# Nanobody substitutions against a bacterial response regulator receiver protein

Target, a bacterial response regulator receiver protein: MRKILIIDDSLYQRRSIRKILSQKPYEIQEATNGREGLEMLKSYQPDCVILDILMPDMDGLAFLATTQKQGETTPIIVLTADIQETTRRECQRLGASAIEYKPLSPLDSEKFLEMVERIIQSKGGAST

Starting nanobody (numbered sequentially along the chain): EVQLVESGGGLVQAGGSLRLSCVASGITIRDDVMAWYRQPPGNERDWVATIYDDRTFYADSVKGRFTVSRDNAKNTLYLQMNSLEPEDTATYYCWDALNDIWGQGTLVTVSS

Predicted complex (target, then binder):
Amino acid sequence: MRKILIIDDSLYQRRSIRKILSQKPYEIQEATNGREGLEMLKSYQPDCVILDILMPDMDGLAFLATTQKQGETTPIIVLTADIQETTRRECQRLGASAIEYKPLSPLDSEKFLEMVERIIQSKGGAST
Amino acid sequence: EVQLVESGGGLVQAGGSLRLSCVASGITIRDDVMAWYRQPPGNERDWVATIYDDRTFYADSVKGRFTVSRDNAKNTLYLQMNSLEPEDTATYYCWDALNDIWGQGTLVTVSS
């Protein structure tokens, strides 16, 4: 069973993402802040992380910088409301596997799910 | 061995100031995401401030009163606390994200 960690400080956003992911047999855990996310990345060992940039304690860029220095190979998909080009460039430089933007329409949700599947499989999925 | 050691806590009157230090050994903190947390008596540990590169971030309750900074030459993280209130009474901890380590804490008591 593929494991996904959602890191987002908004309960509404985490529920929305979980609903999208519920179409697949994923095991899902959630972190409400960046520090908890780093802890759970180690303890849960997910196959993929879905990360929000706009978090109060440790924003998603700081999260990405830390995981990159740790040599983390788990794919990290950014899903954020921050549309700034500088944020996008930093996410790419810090090794995000993909960058997607909130809110997701119903059509965008389907495409998001397909992208999640593709990234998990391309990064060493158990299905291969 | 990687260690973080906080100091500078103590008893201070409301409206006063303190500067906390967190000295790192066994690592260079220059590029690390580092943060201050505090644990009020009988409560959970709460986030206070974070420093990443040249950026600083603050909890709403301390914004404008507290300043986090880093001295790379001394391998030390600082928290300047001004306009202290009794609600700031807590044990203050520093944290290094890369290594996931905490200091032992330094107690700050703000009397009215």
């Amino acid at each position: 069973m593929r494991k996904i960690l959602i890191i987002d400080d908004s309960l509404y956003q985490r529920r929305s993402i979980r609903k999208i992911l519920s179409q697949k047999p994923y095991e899902i855990q959630e972190a409400t802040n960046g520090r908890e996310g780093l802890e759970m990345l180690k303890s849960y060992q997910p196959d993929c992380v879905i990360l929000d940039i706009l978090m109060p304690d440790m924003d998603g860029l700081a999260f990405l910088a830390t995981t990159q220095k740790q040599g983390e190979t788990t794919p990290i998909i950014v899903l954020t409301a921050d549309i700034q080009e500088t944020t996008r460039r930093e996410c790419q430089r810090l090794g995000a596997s993909a960058i997607e933007y909130k809110p997701l329409s119903p059509l965008d949700s389907e495409k998001f799910l397909e992208m999640v599947e593709r990234i998990i499989q391309s990064k060493g999925g158990a299905s291969t | 061995e990687v260690q973080l050691v906080e100091s500078g806590g103590g008893l201070v009157q409301a409206g006063g100031s303190l500067r906390l230090s967190c000295v790192a050994s066994g690592i260079t903190i220059r590029d690390d995401v580092m943060a201050w947390y505090r644990q009020p008596p009988g409560n959970e540990r709460d986030w206070v401030a974070t420093i990443y590169d040249d950026r600083t971030f603050y909890a709403d309750s301390v914004k404008g009163r507290f300043t986090v900074s880093r001295d790379n030459a001394k391998n030390t993280l600082y928290l300047q606390m001004n306009s202290l209130e009794p609600e700031d009474t807590a044990t203050y901890y520093c944290w290094d994200a890369l290594n996931d380590i905490w200091g032992q804490g330094t107690l700050v008591t703000v009397s009215s």

All structures and outcomes here were computed by a structural model and, however plausible, have not been checked by experiment.

## The CDRs at target residues 57 to 70

Trial 1 substituted T to Y at position 50, in the binder's CDR2, and ranked far worse than the starting design. The threonine had hydrogen-bonded to the backbone of target D57, whereas the variant could not be placed reliably on the target. A tyrosine ring was probably too large for so close an approach to this target loop.

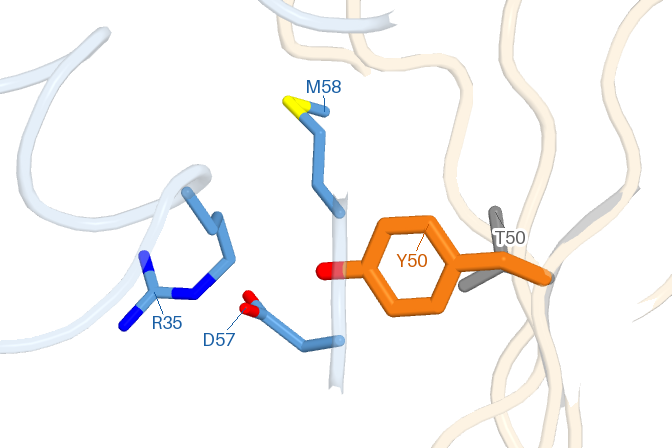
T to Y at position 50, overlaid on the earlier pose near target R35, D57 and M58, with the old side chain gray, the new one orange and target residues blue. Each close-up shows one of several predicted models, with close polar atoms joined by dashes; the text follows the consensus of the predictions, so the two can differ.

Trial 2 paired A to K at position 97 with L to K at position 98, both in CDR3, and scored far below the starting design. Binder A97 had grazed target L38, M58, T66 and Q70, while L98 lay against target K69 and Q70. No dependable pose emerged. Positive charge may have suited neither the largely nonpolar surface nor the neighboring target lysine.

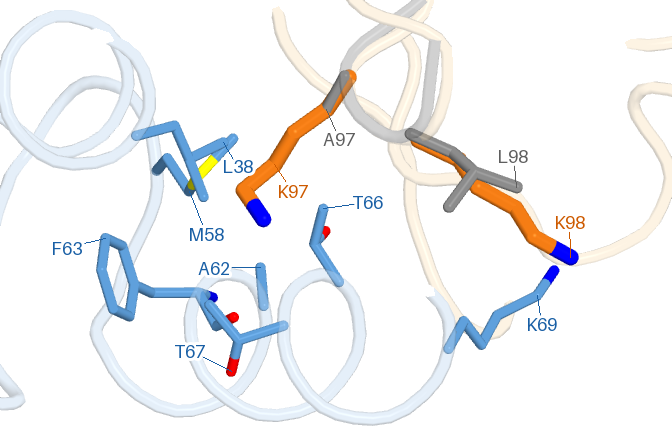
A to K at position 97 and L to K at position 98, overlaid on the earlier pose near target M58, T66 and K69.

In trial 3, D to N at position 32 (CDR1) and R to L at position 55 (CDR2) together ranked far worse. Binder D32 had formed a salt bridge with target K69, and R55 had lightly touched target D59 and L61. Both substitutions removed a charge near an opposite one, so either could have left the pose as uncertain as it proved.

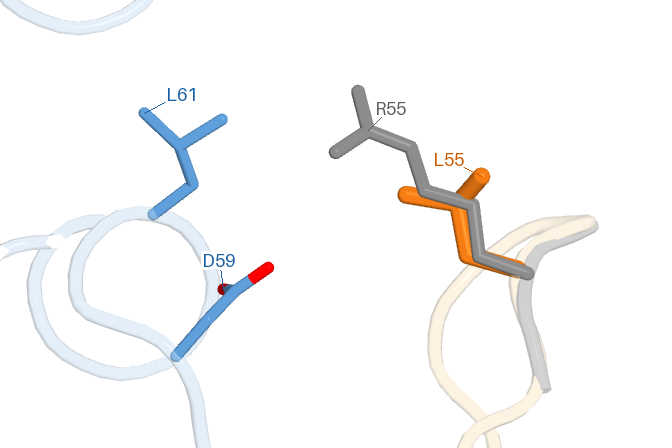
R to L at position 55, overlaid on the earlier pose beside target D59 and L61.

Trial 4 made a single substitution, R to M at position 55, which scored below the starting design. Although the arginine's contacts had been marginal, the model found no convincing placement without it. Methionine is long and flexible but uncharged, which suggested that attraction to acidic target D59 mattered.

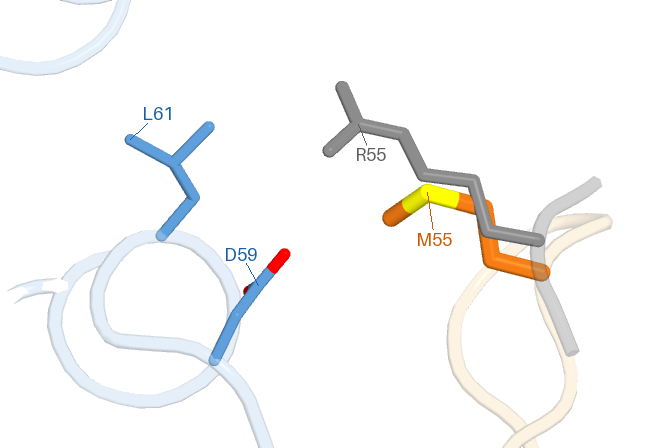
R to M at position 55, with target D59 and L61.

Trial 5 combined V to A at position 33 (CDR1) with W to H at position 95 (CDR3), and the pair ranked far worse. The valine had rested on target M58 and A62, and the tryptophan on target R35, L38 and M58. The variant's pose was unresolved. Both replacements were smaller and plausibly left the hydrophobic surface around target M58 poorly covered.

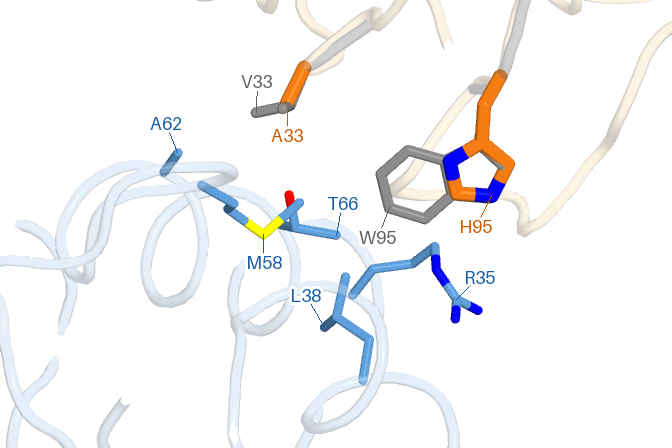
V to A at position 33 and W to H at position 95, overlaid on the earlier pose near target R35, L38, M58 and A62.

With Y to H at position 52 (CDR2) and L to R at position 98, trial 6 scored far below the starting design. Binder Y52 had covered target L61, A62 and A65, a nonpolar stretch of helix, and L98 had adjoined target K69. No reliable contacts could be assigned afterwards. A smaller, more polar ring or a positive charge beside the lysine could each have been responsible.

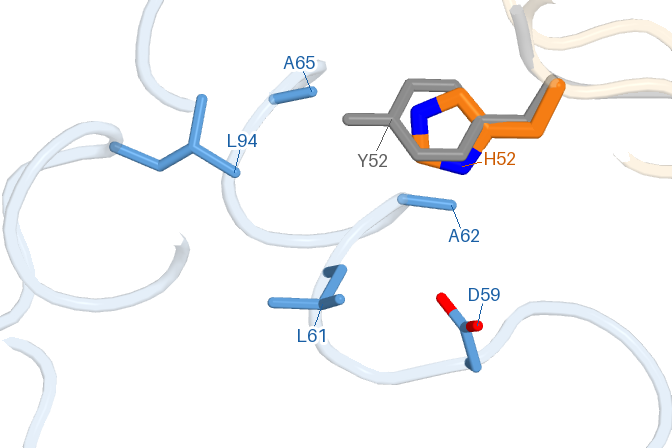
Y to H at position 52, overlaid on the earlier pose near target L61, A62 and A65.

## CDR1 and CDR3 near target M58 and K69

Trial 7 introduced D to E at position 31 (CDR1) and A to T at position 97, and ranked far worse. Binder D31 had only brushed target K69, A97 was likewise loosely engaged, and the variant had no well-defined pose. These faint contacts did not explain so large an effect.

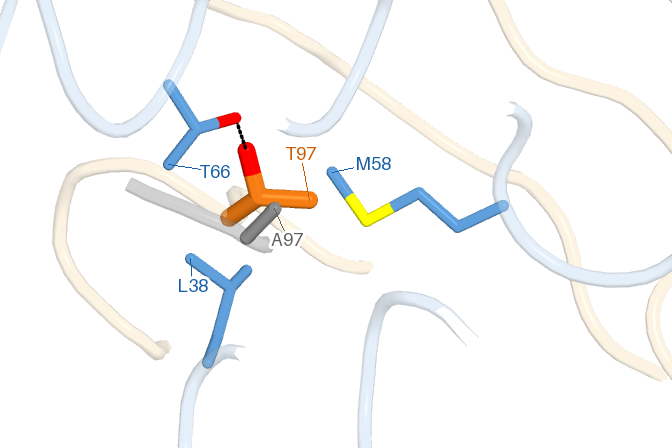
A to T at position 97, with target L38, M58 and T66.

R to E at position 30, in CDR1, scored about level with the starting design in trial 8 and was not kept. The arginine had made no consistent target contact, while the glutamate variant gained a backbone hydrogen bond to target K69. Tolerance of a charge reversal suggested that this side chain contributed little.

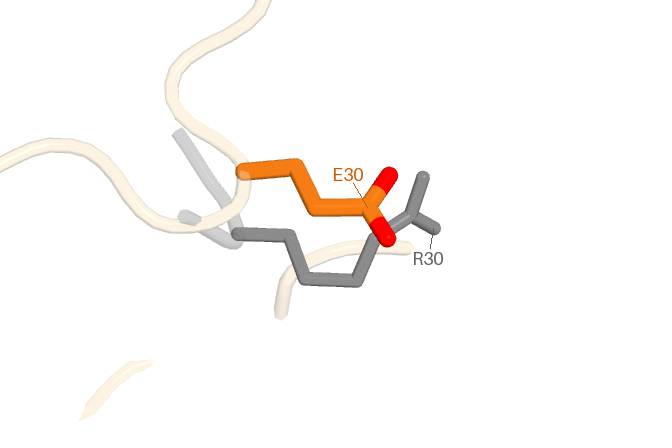
R to E at position 30, with no target residue near enough to be drawn.

In trial 9, V to N at position 33 ranked far worse. The valine's contacts with target M58 and A62 gave way to an uncertain pose. Asparagine is similar in size but polar, and its amide probably lacked hydrogen-bond partners on this nonpolar patch.

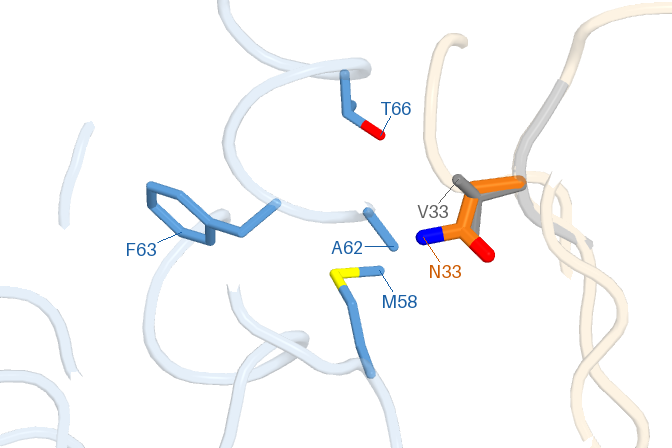
V to N at position 33, overlaid on the earlier pose near target M58, A62 and T66.

Trial 10 joined L to I at position 98 with N to R at position 99, both in CDR3, and scored above the starting design, becoming the running best. Binder I98 kept the backbone hydrogen bond to target Q70, while its packing moved from target K69 and Q70 to T66 and K69. Position 99 had no persistent target contact before or after. Isoleucine's branched shape may have fitted the helix more closely, but neither substitution was tested alone.

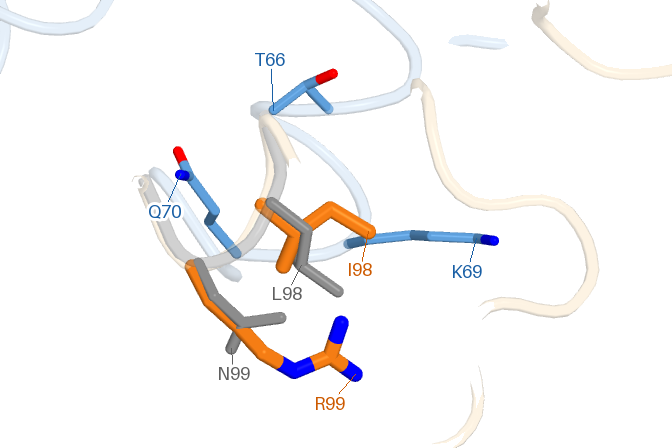
L to I at position 98 and N to R at position 99, with target T66, K69 and Q70.

## CDR2 and its neighbors around target D59 and L61

Trial 11 substituted T to K at position 50 and R to Y at position 55, and ranked far worse than the running best. In that design, binder T50 hydrogen-bonded to the backbone of target D57, and R55 formed a salt bridge with target D59. The variant could not be positioned with confidence. Crowding at position 50, loss of charge at position 55, or both could have accounted for this.

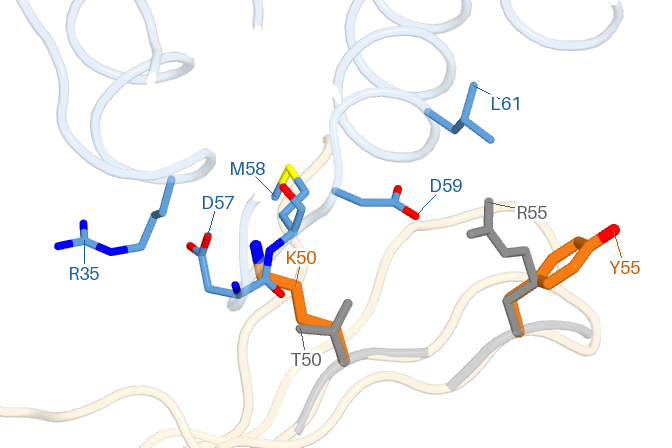
T to K at position 50 and R to Y at position 55, overlaid on the earlier pose near target D57, M58 and D59.

R to E at position 30 and R to L at position 55, combined in trial 12, scored far below the running best, with no trustworthy pose. Binder R30 had lacked stable target contacts, and its substitution had been neutral on the starting design. The likelier cause was therefore the leucine, which could not reproduce the salt bridge to target D59.

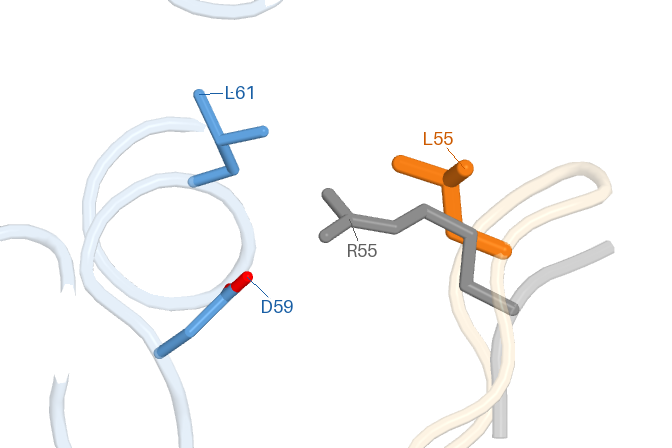
R to L at position 55, shown beside target D59 and L61.

Trial 13 made Y to R at position 52 and I to L at position 98, and ranked far worse. The tyrosine had lain across target L61, A62 and A65, and the isoleucine against target T66 and K69; the new pose was indeterminate. Because leucine had been accommodated in the starting design, suspicion fell mainly on the charged arginine facing a nonpolar surface.

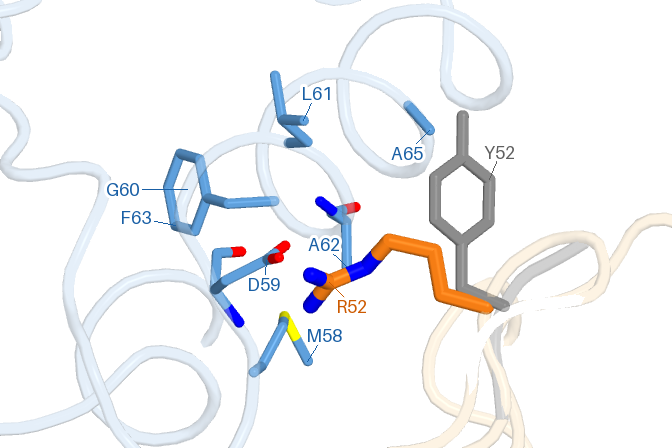
Y to R at position 52, overlaid on the earlier pose near target L61, A62 and A65.

In trial 14, D to E at position 32 and F to S at position 57 (CDR2) ranked better, and both entered the running best. Position 32 went from a faint contact with target K69 to no regular contact. Binder F57 had pressed against target D59, which the serine only skimmed.

Elsewhere, binder V33 reached target K69 and binder R55 reached target E90. Hydrogen bonds were lost from the backbone of binder D31 to target K69, and from binder W47 and T50 to the backbone of target D57. Removing a bulky ring beside an aspartate may have let the nanobody resettle, although the two substitutions were not separated.

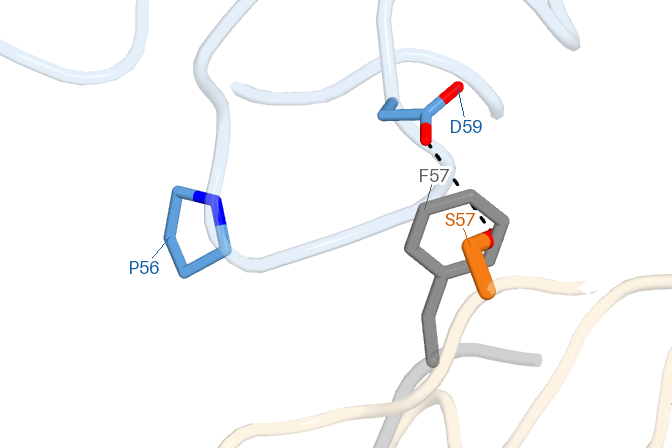
F to S at position 57, with target P56 and D59.

Trial 15, Y to I at position 52, scored far below the new running best. Isoleucine retained the contacts with target A62 and A65 but missed L61, and binder R55 lost a salt bridge with target E90. Hydrophobicity alone appeared insufficient, perhaps because the ring's reach also helped to position CDR2.

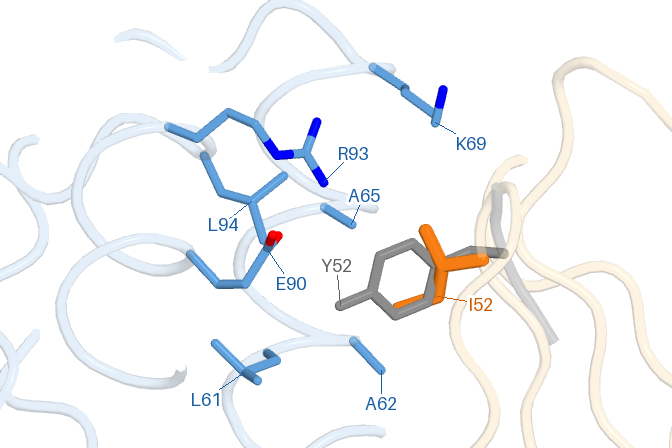
Y to I at position 52, with target L61, A62, A65 and E90.

Y to H at position 52, now tested alone in trial 16, ranked far worse. Histidine touched the same target residues as tyrosine, L61, A62 and A65, so the contacts did not account for the result. Its smaller, more polar ring may have covered them less effectively.

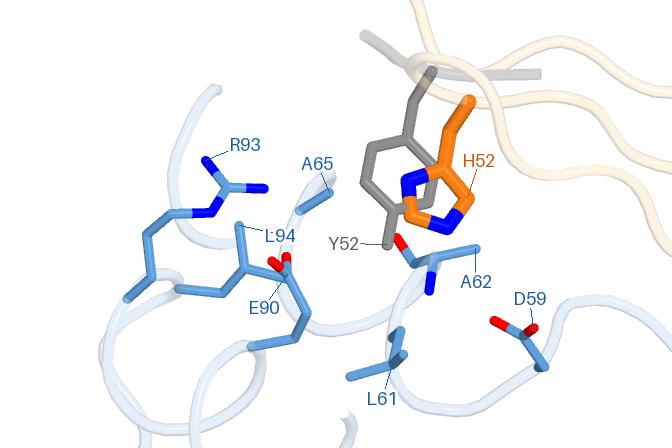
Y to H at position 52, with target L61, A62, A65 and E90.

Trial 17 coupled D to N at position 31 with S to T at position 57 and ranked about the same as the running best, so neither was adopted. Before and after, binder position 31 just reached target K69 and binder position 57 just reached target D59. Modest changes at such peripheral contacts seemed to matter little.

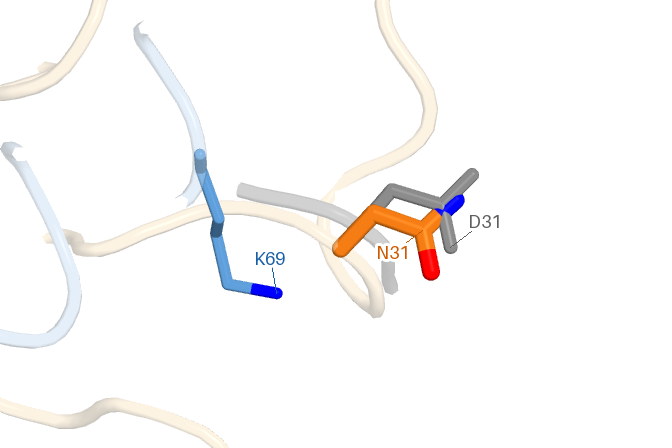
D to N at position 31, with target K69.

## CDR3 over target M58, A62 and T66

In trial 18, A to M at position 97 scored above the running best and was kept. Alanine had only skirted target L38, M58, T66 and Q70, whereas methionine nestled against target M58, A62 and T66. Its flexible, nonpolar chain probably filled space that alanine had left open, without the charge of lysine or the branched, polar shape of threonine.

Binder Y37 also gained a hydrogen bond to the backbone of target D57, and binder T50 met target A62. Binder W47 exchanged contact with target P56 for D59, and binder V33 lost contact with target T66.

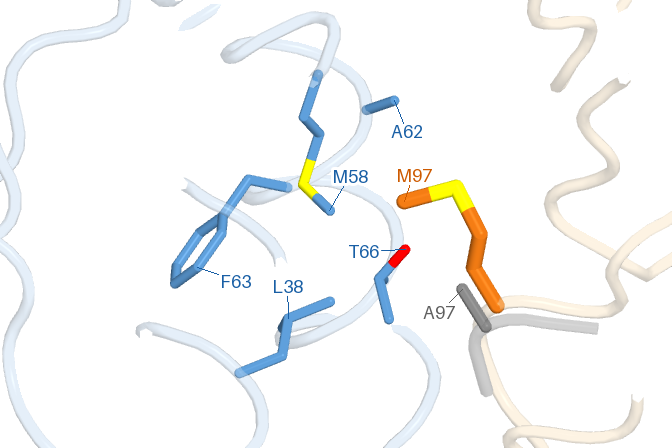
A to M at position 97, with target L38, M58, A62 and T66.

## The assembled interface

The design from trial 18 was the overall best and ranked far better than the start, with a confidently predicted interface. It carried D to E at position 32, F to S at position 57, A to M at position 97, L to I at position 98 and N to R at position 99.

Final nanobody: EVQLVESGGGLVQAGGSLRLSCVASGITIRDEVMAWYRQPPGNERDWVATIYDDRTSYADSVKGRFTVSRDNAKNTLYLQMNSLEPEDTATYYCWDMIRDIWGQGTLVTVSS

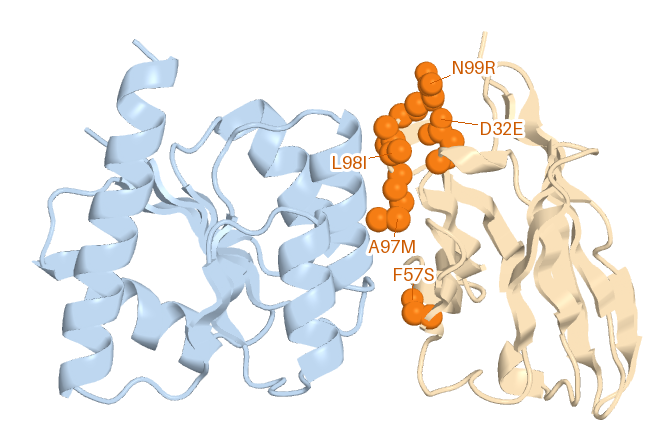
The whole final complex, with the target pale blue, the binder pale orange and side chains that differ from the start as orange spheres.

The predictions favored nonpolar coverage of target M58 and the helix face from L61 to K69. Binder W95 lay against target R35 and M58, M97 against target M58, A62 and T66, and V33 against target A65 and K69. Binder I98 packed beside target T66 and K69, with a backbone hydrogen bond to Q70. Tyrosine was preferred to every alternative tried at binder position 52, where it spanned target L61, A62, A65 and L94 and hydrogen-bonded to E90.

Around this center, the model favored complementary charges and small polar side chains. Binder R55 formed a salt bridge with target E90, despite the like charge of nearby target R93, and binder D53, never varied, paired with target K69 and R93. Binder S57 hydrogen-bonded to target D59, and the compact binder T50 sat against target A62. Framework Y37 and W47, also unvaried, covered target R35 and the loop from D57 to D59.

The predictions argued against large residues at binder position 50, replacing Y52, removing the positive charge at position 55, and a polar residue at position 33. With less certainty, since these were tested only in pairs, they also disfavored shrinking V33 or W95 and placing positive charge at position 97 or 98.